# Fitting a nanobody to a DUF5348 domain

How does a protein cover greasy side chains without stranding the polar groups between them? That is the problem at this site on a DUF5348 domain-containing protein from Bacillota. Its strands and loops mix hydrophobic residues with charges and backbone groups, which need new partners when they lose their water.

Target sequence: MIVNGVEMKYDPQQDRWVVVMGHREYGLHCGEYFEIWIGKTSIACRLELGNDWYIIMQGARFNLRTQDTYRVKI

Starting nanobody (VHH) sequence: EVQLVESGGGLVQPGRSLTLSCAASGFGDDNYIMGWYRQAPGKQRELVAAIDDGEPLYADSVKGRFTISRDNAKNSIYLQMNSLRPEDTALYYCARLRSGWDPYTFSYWGQGTQVTVSS

Predicted starting complex, target first:
């Protein structure tokens, strides 16, 4: 079991974000809730798609960078 | 009682710099994420930068131009804004972000400081 979260990365072939769990990749859907890690703290958020992929966290938008990998807790 | 007071906003020309400051009080000694948000008229509020005791997080639109920093001795965070552009025009808020899924947990927001970038 991954104690401090799992990797979330962008899949450009399917235009979706996936989480990596062991040898499997698991796709996230628009509207899905999860936590994203910032340093030692996780924040509840919801995945959204407008013109770009973004998350809503505590009333604010944060545009995801498709070149970045994020730590998340599902 | 939690208080967040932003300062340092103003009217500047494109390409110039500003430093925003946020004095925080009433948080006690809990570990928490601090951040800078901005909202332009008619636009959705955007997270600009966030900092814990690790690597800061920056929005793509400001990475490389803005730097968030934290001074725990002064209970303050700062936003150094370089190479300002007209699209950076917004009301900038200092905020504390709460962790976890507690449905009653809220962000704490200051009143905001206006940054206007115009010729």
């Amino acid at each position: 079991m991954i104690v401090n979260g799992v990797e979330m990365k962008y899949d450009p072939q399917q235009d979706r974000w996936v989480v990596v769990m062991g040898h499997r990749e698991y796709g996230l859907h628009c509207g899905e809730y999860f936590e994203i890690w910032i340093g030692k703290t996780s924040i509840a958020c919801r995945l959204e798609l407008g013109n770009d992929w973004y998350i809503i966290m505590q009333g604010a938008r944060f545009n995801l960078r498709t070149q970045d990998t994020y730590r998340v807790k599902i | 009682e939690v208080q967040l007071v932003e300062s340092g906003g103003g009217l500047v020309q494109p390409g110039r710099s500003l430093t925003l400051s946020c004095a925080a009080s009433g948080f006690g000694d809990d570990n928490y994420i601090m951040g800078w948000y901005r909202q332009a008229p008619g636009k959705q509020r955007e997270l600009v930068a966030a900092i814990d005791d690790g690597e800061p997080l920056y929005a793509d639109s400001v990475k490389g131009r803005f730097t968030i920093s934290r001074d725990n001795a002064k209970n303050s965070i700062y936003l150094q804004m370089n190479s300002l552009r007209p699209e950076d025009t917004a009301l900038y808020y200092c905020a504390r972000l709460r962790s976890g899924w507690d449905p009653y947990t809220f962000s704490y927001w200051g009143q905001g400081t206006q940054v206007t970038v115009s010729s």

Every binding verdict here comes from a calculation on a predicted structure, so neither structures nor outcomes are measured. Numbering is sequential along each chain, with no antibody scheme.

The binder meets the target with its framework and its three variable loops, CDR1, CDR2 and CDR3. All mutations are in the binder. Each variant is made from, and compared with, the best design so far, initially the starting nanobody.

## CDR2 and CDR3 along the target's strands

Q: Binder Asp52 hydrogen-bonds to target Thr41 and the Lys40 backbone, while Leu57 rests against target Ile38 and Phe62. Would you agree that Asp52 to Leu with Leu57 to Arg makes a better predicted binder?

A: Disagree; it is predicted to bind worse. No reliable binding arrangement emerges. Removing a hydrogen-bond acceptor and putting charge on a greasy patch could each be responsible.

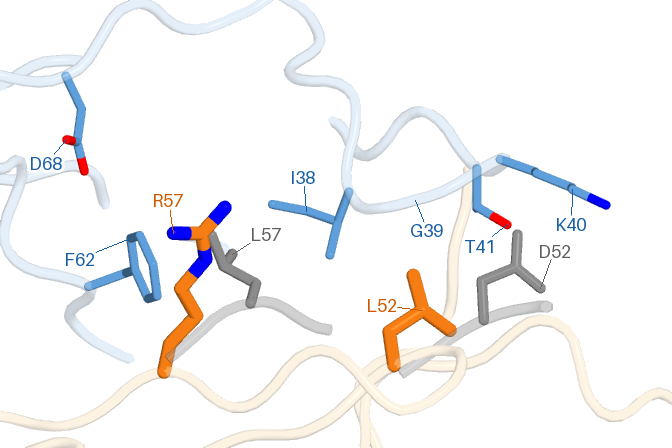
Asp52 to Leu and Leu57 to Arg near target Ile38, Lys40, Thr41 and Phe62, with old side chains gray, new ones orange and target residues blue. Dashes in these pictures mark polar contacts in a single prediction; some don't hold up in repeat predictions, and the text doesn't count them.

Q: In CDR3, Ser99 only grazes target Thr41 and Ser42. What does Ser99 to Tyr do to predicted binding strength?

A: Predicted strength decreases. The binder's placement is uncertain, though the ring may need more room than this spot offers.

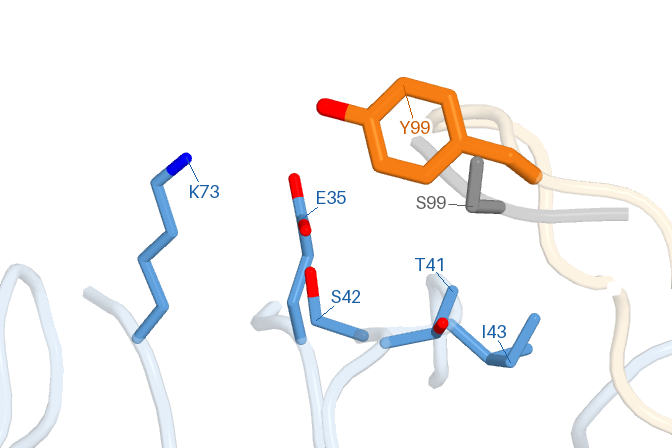
Ser99 to Tyr beside target Thr41, Ser42 and Ile43.

Q: Binder Asp53 forms a salt bridge with target Lys40, and Leu97 lies against target Ile43 and Gln58. Does Asp53 to Glu with Leu97 to Gly give better predicted affinity?

A: No, poorer predicted affinity, with no dependable pose. Glutamate keeps the charge, whereas glycine removes a packing side chain and may loosen CDR3, but their effects cannot be separated.

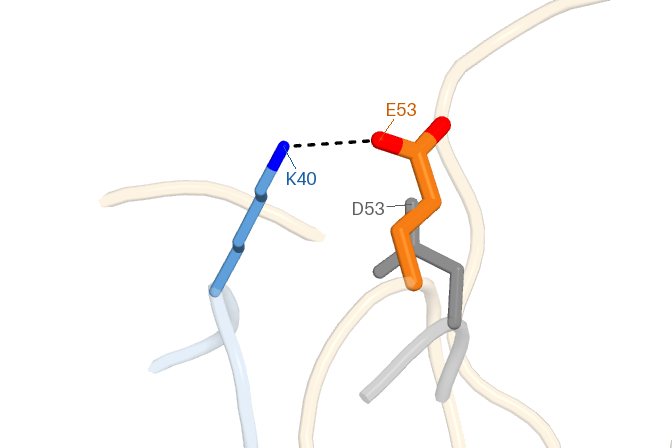
Asp53 to Glu beside target Lys40.

Q: Next to binder Leu97 and its contacts with target Ile43 and Gln58, Arg98 uses its backbone to hydrogen-bond to that glutamine. Would Leu97 to Thr with Arg98 to Phe make modelled binding worse or better?

A: Worse, in the model. The new contacts are unresolved, so reduced hydrophobic packing at position 97 is only one possible cause.

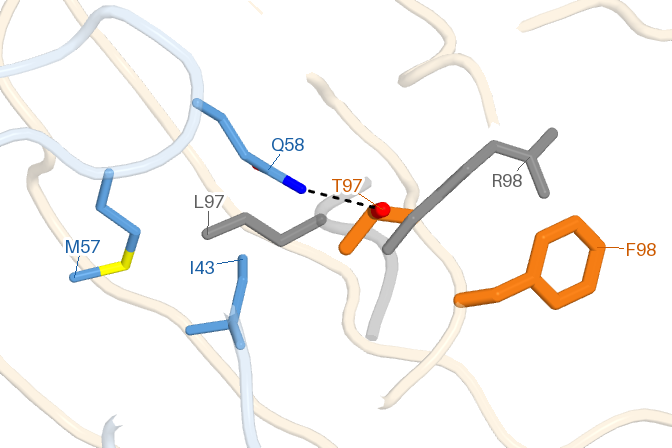
Leu97 to Thr and Arg98 to Phe near target Ile43, Met57 and Gln58.

Q: Binder Gly100 shares a backbone hydrogen bond with target Ser42. The claim is that Gly100 to His improves predicted binding. Agree or disagree?

A: Disagree; predicted binding is worse, and the complex cannot be placed with confidence. The bulky ring may fit poorly so near the target's strand.

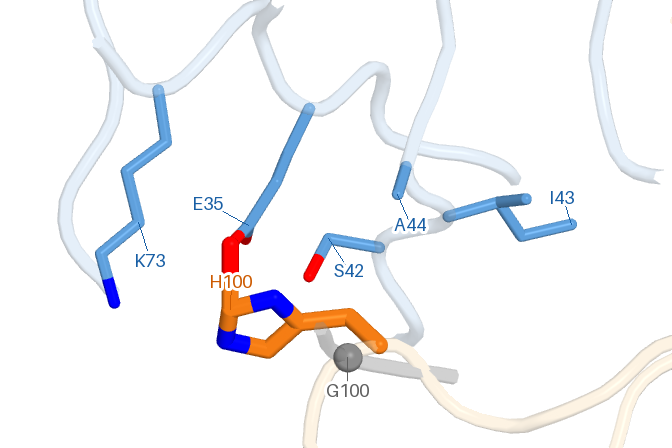
Gly100 to His near target Glu35, Ser42 and Ala44.

Q: In CDR2, Ala50 brushes target Ile38, while Leu57 covers target Ile38 and Phe62. How does Ala50 to Tyr with Leu57 to Val affect computed binding strength?

A: Computed strength decreases. Without a trustworthy pose, we can only suggest that tyrosine crowds the patch or valine falls short of it.

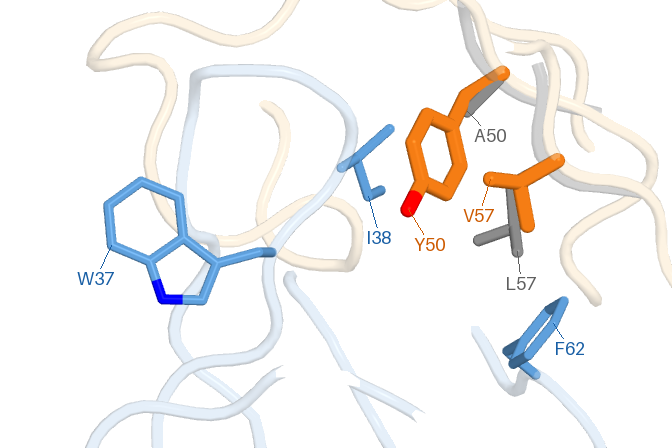
Ala50 to Tyr and Leu57 to Val, laid onto the earlier design's pose, near target Trp37, Ile38 and Phe62.

Q: Does Leu57 to Trp alone, at that same contact with target Ile38 and Phe62, give better predicted affinity?

A: No, predicted affinity is poorer, and the geometry is uncertain. Both residues are hydrophobic, which suggests that size and shape matter here too.

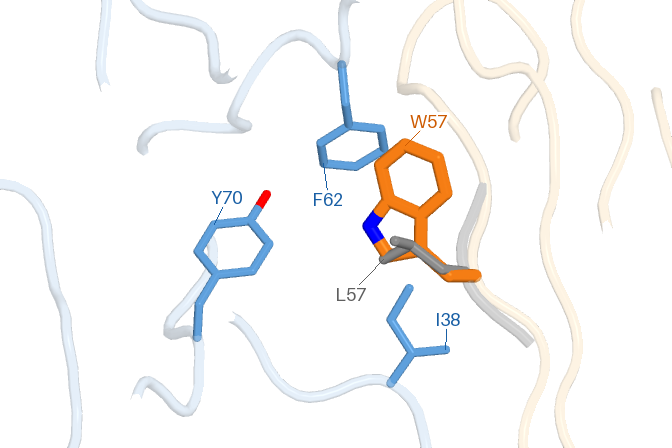
Leu57 to Trp, laid onto the earlier design's pose, near target Ile38, Phe62 and Tyr70.

Q: Binder Trp101 touches target Tyr33, Phe34, Glu35 and Ala44, hydrogen-bonding to the glutamate. Would Trp101 to Arg, with Leu57 to Asp over target Ile38 and Phe62, make predicted binding worse or better?

A: Worse, by prediction, and no clear pose shows why. Charge on the hydrophobic patch is a plausible cost, though either mutation could contribute. The starting nanobody remains the best design so far.

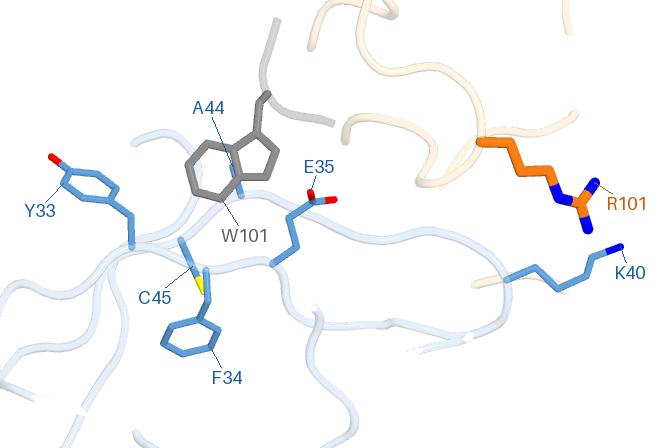
Trp101 to Arg, laid onto the earlier design's pose, near target Tyr33, Phe34, Glu35 and Ala44.

## The loops around target Thr41, Ile43 and Gln58

Q: Binder Leu97 contacts target Ile43 and Gln58, and Ser107 just reaches the latter. Would you agree that Leu97 to Val with Ser107 to Asp makes a better predicted binder?

A: Disagree; the prediction is about equal, and neither mutation is kept. Valine retains leucine's partners, and aspartate stays peripheral. Binder Pro103 gains packing against target Ala44 and Cys45, perhaps offsetting losses: Asp52 gives up its bond to target Thr41, and Trp101 leaves target Tyr33 and Phe34.

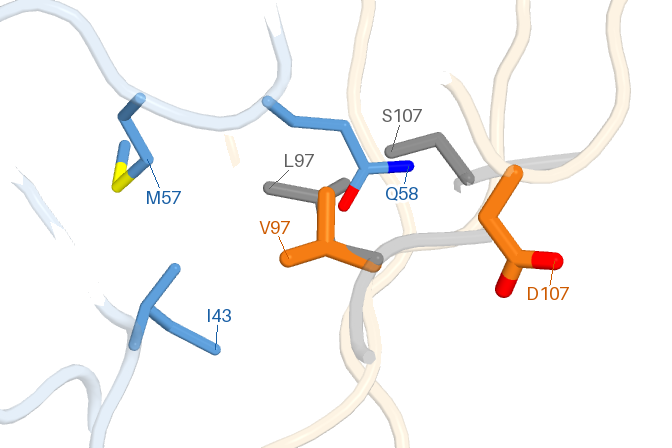
Leu97 to Val and Ser107 to Asp near target Ile43, Met57 and Gln58.

Q: In CDR1, Ile33 sits against target Ile38, Thr41 and Ile43, while in CDR3, Gly100 bonds to the backbone of target Ser42. What does Ile33 to Leu with Gly100 to Glu do to predicted binding strength?

A: Predicted strength is essentially unaffected, so the pair is dropped. Leucine keeps target Ile38 and Thr41, while glutamate loses the backbone bond. Binder Asp52 gains contact with target Gly39, and Trp101 leaves target Tyr33 and Phe34. Gains and losses may cancel.

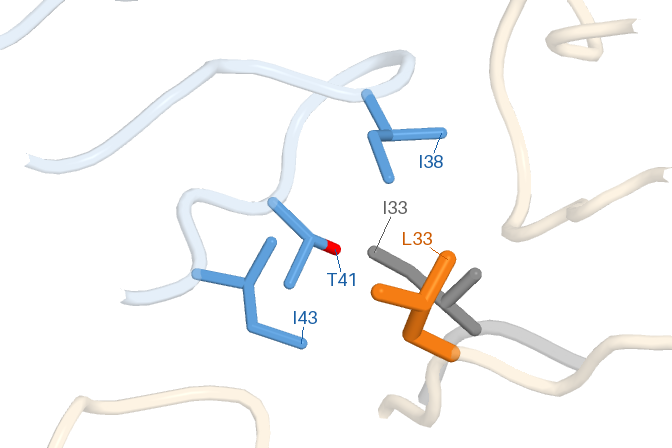
Ile33 to Leu beside target Ile38, Thr41 and Ile43.

Q: Binder Asn31 skims target Lys40, and the Arg98 backbone bonds to target Gln58. Does Asn31 to Asp with Arg98 to Thr give better predicted affinity?

A: Yes, better predicted affinity, and both mutations carry forward. Their own contacts are unchanged. Elsewhere, binder Glu46 and Asp60 gain hydrogen bonds to target Asn63, and Asp52 meets target Gly39 but loses its bond to Thr41. Binder Leu97 and Trp101 lose packing against target Ile43 and Ala44, respectively. A shift in seating, or aspartate's attraction to the lysine, might explain the gain.

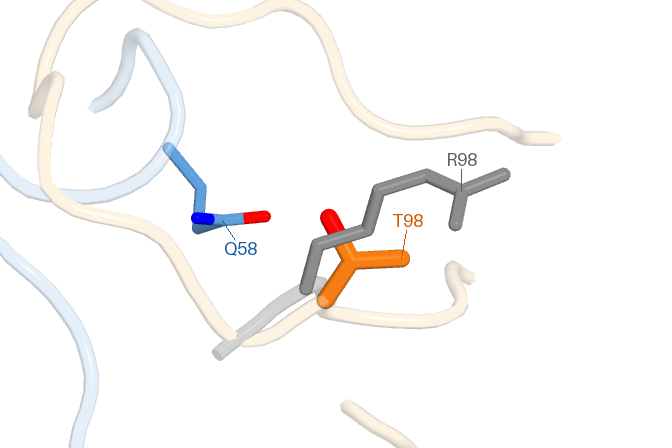
Arg98 to Thr beside target Gln58.

Q: Binder Ile33 still touches target Ile38, Thr41 and Ile43. Would Ile33 to Leu alone make modelled binding worse or better?

A: Better, in the model, and this becomes the best design so far. Leucine keeps target Ile38 and Thr41, while binder Leu97 takes over Ile43 and binder Arg45 bonds to the backbone of target Gly59. Leucine's different branching may let its neighbours settle. Earlier, Gly100 to Glu may have masked this benefit, though the background also differed.

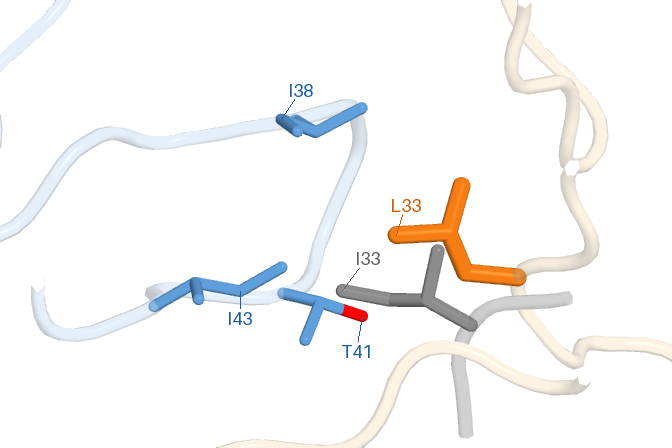
Ile33 to Leu with target Ile38, Thr41 and Ile43.

Q: Binder Glu55 has no consistent target partner, and Trp101 now only brushes target Ala44. The claim is that Glu55 to Ile with Trp101 to Leu improves predicted binding. Agree or disagree?

A: Agree; it is predicted to bind better, and both mutations stay. Isoleucine settles against target Gly39, and leucine lightly touches target Ala44 and Gln58, although binder Leu97 loses target Ile43. Either the added CDR2 packing or the removal of an underused ring could help.

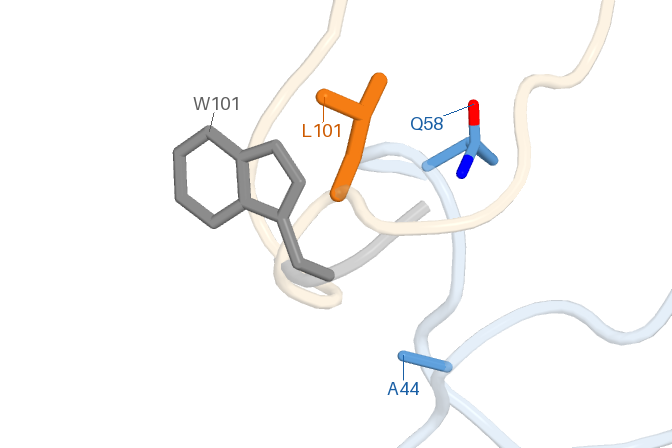
Trp101 to Leu near target Ala44 and Gln58.

## CDR3 at the target's Gln58–Gly59 loop

Q: Binder Pro103 now nestles among target Tyr33, Ala44, Cys45 and Ile56, with backbone hydrogen bonding to target Gln58 and Gly59. How does Pro103 to Glu affect predicted binding strength?

A: Predicted strength decreases sharply, and no convincing pose remains. A flexible, charged side chain probably suits this largely nonpolar niche much less than a compact ring does.

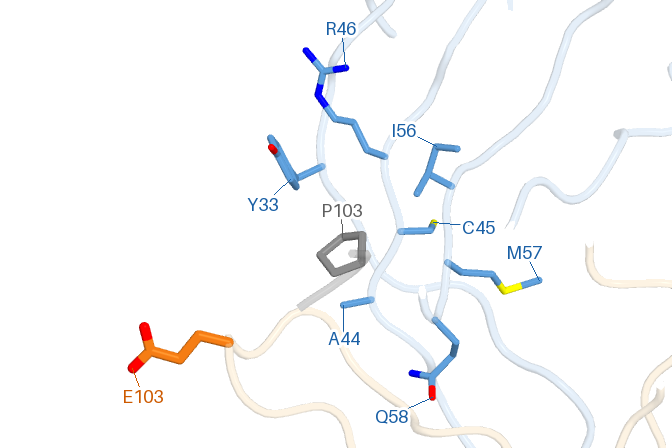
Pro103 to Glu, laid onto the earlier design's pose, near target Tyr33, Ala44, Cys45 and Ile56.

Q: Binder Phe106 lies across target Gln58 and Gly59. Does Phe106 to Glu give better computed affinity?

A: No, poorer computed affinity. Glutamate hardly reaches either residue, and binder Asp60 loses packing against target Asn63. Glycine leaves its backbone accessible, and a flat ring probably covers that surface better.

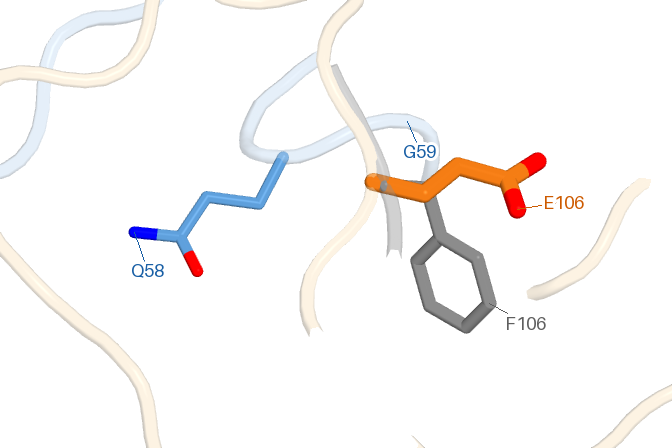
Phe106 to Glu beside target Gln58 and Gly59.

Q: In CDR1, Asp29 makes no lasting target contact, while in CDR3, Thr105 shares a backbone hydrogen bond with target Gly59. Would Asp29 to Phe with Thr105 to Leu make predicted binding worse or better?

A: Far worse, by prediction. Phenylalanine finds no steady partner, and leucine merely grazes target Gln58 and Gly59, without the bond. Threonine may help hold the backbone in position, although an effect of the CDR1 mutation cannot be excluded.

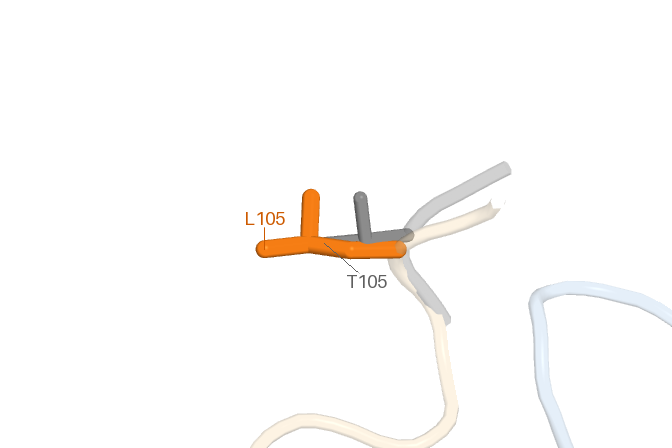
Thr105 to Leu, with no target residue close enough to be drawn.

Q: Binder Leu97 leans on target Gln58, to which the binder's Thr98 backbone also bonds. Would you agree that Leu97 to Phe with Thr98 to Tyr makes a better predicted binder?

A: Disagree; it is predicted to bind far worse. Phenylalanine adds target Ile43 and Met57, tyrosine keeps the backbone bond, and binder Asp53 meets target Lys40. Yet binder Glu46 loses its bond to target Asn63, while binder Leu57 and Ala59 lose target Tyr70 and Phe62, respectively. The added bulk may gain local contact by tilting the binder away elsewhere.

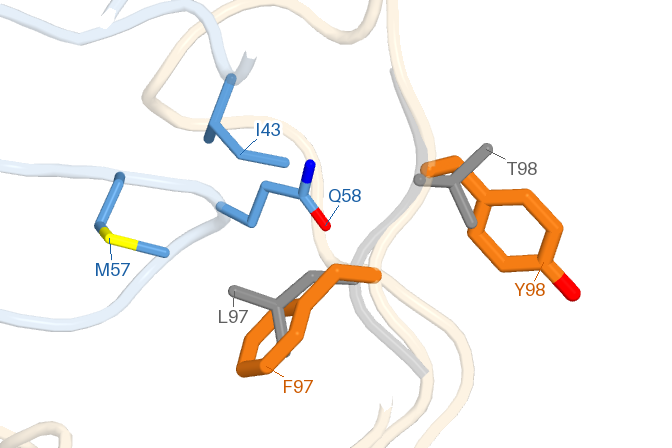
Leu97 to Phe and Thr98 to Tyr near target Ile43, Met57 and Gln58.

Q: Return to binder Pro103, in its niche of target Tyr33, Ala44, Cys45 and Ile56. What does Pro103 to Ala do to modelled binding strength?

A: Modelled strength falls steeply. Alanine preserves the backbone bonding but packs only against target Cys45, and binder Glu46, Leu57 and Ala59 suffer the same losses as in the previous variant. Since alanine adds no charge, proline's shape and rigidity probably matter in themselves.

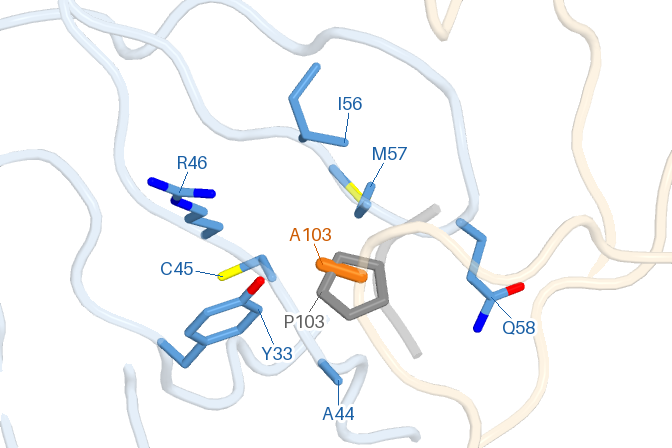
Pro103 to Ala near target Tyr33, Ala44, Cys45 and Ile56.

Q: Binder Asp52 now touches target Ile38 and Gly39 and hydrogen-bonds to target Lys40 and Thr41, while Pro103 fills its niche. Does Asp52 to Asn with Pro103 to Glu give better predicted affinity?

A: No, much poorer predicted affinity, with no reliable pose. Pro103 to Glu causes a large drop alone, so this says little about asparagine.

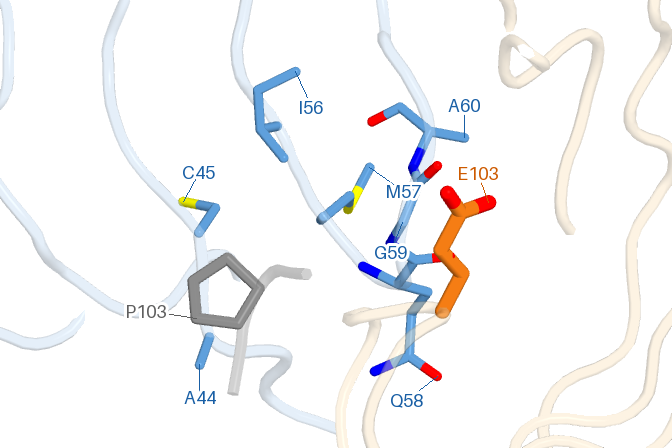
Pro103 to Glu, laid onto the earlier design's pose, near target Ala44, Cys45, Ile56 and Gln58.

## The interface as a whole

The best design overall carries Asn31 to Asp, Ile33 to Leu, Glu55 to Ile, Arg98 to Thr and Trp101 to Leu. It is predicted to bind far better than the start, with a confidently modelled interface.

Final sequence: EVQLVESGGGLVQPGRSLTLSCAASGFGDDDYLMGWYRQAPGKQRELVAAIDDGIPLYADSVKGRFTISRDNAKNSIYLQMNSLRPEDTALYYCARLTSGLDPYTFSYWGQGTQVTVSS

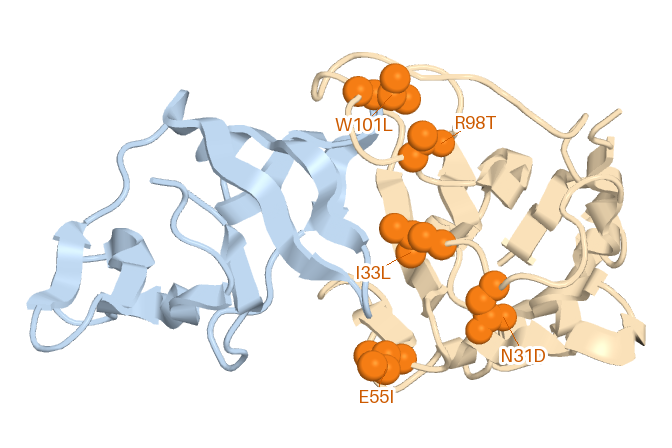
The whole final complex, with the target pale blue, the binder pale orange and side chains that differ from the start as orange spheres.

What does this target want from a binder? The predictions favor medium-sized hydrophobic side chains around target Ile38 and Phe62, notably binder Leu33 and Leu57. Beside them, binder Asp52 supplies a polar partner for target Lys40 and Thr41, and Ile55 covers target Gly39, though neither position is tested alone.

In CDR3, they favor proline at 103 in the nonpolar niche and phenylalanine at 106 over target Gln58 and Gly59, with binder Thr98 and Thr105 bonding to that loop through their backbones. Unmutated binder residues complete the interface: Arg45 and Leu47 pair with the backbone of target Arg61, Glu46 bonds to target Asn63, and Asp60 forms a salt bridge with target Arg65.

The predictions argue against replacing binder Pro103, putting negative charge at 106, or adding bulky rings at 57, 99, 100, or 97 and 98 together. They favor side chains that fit their own patch while leaving the backbone hydrogen bonds and distant contacts in place.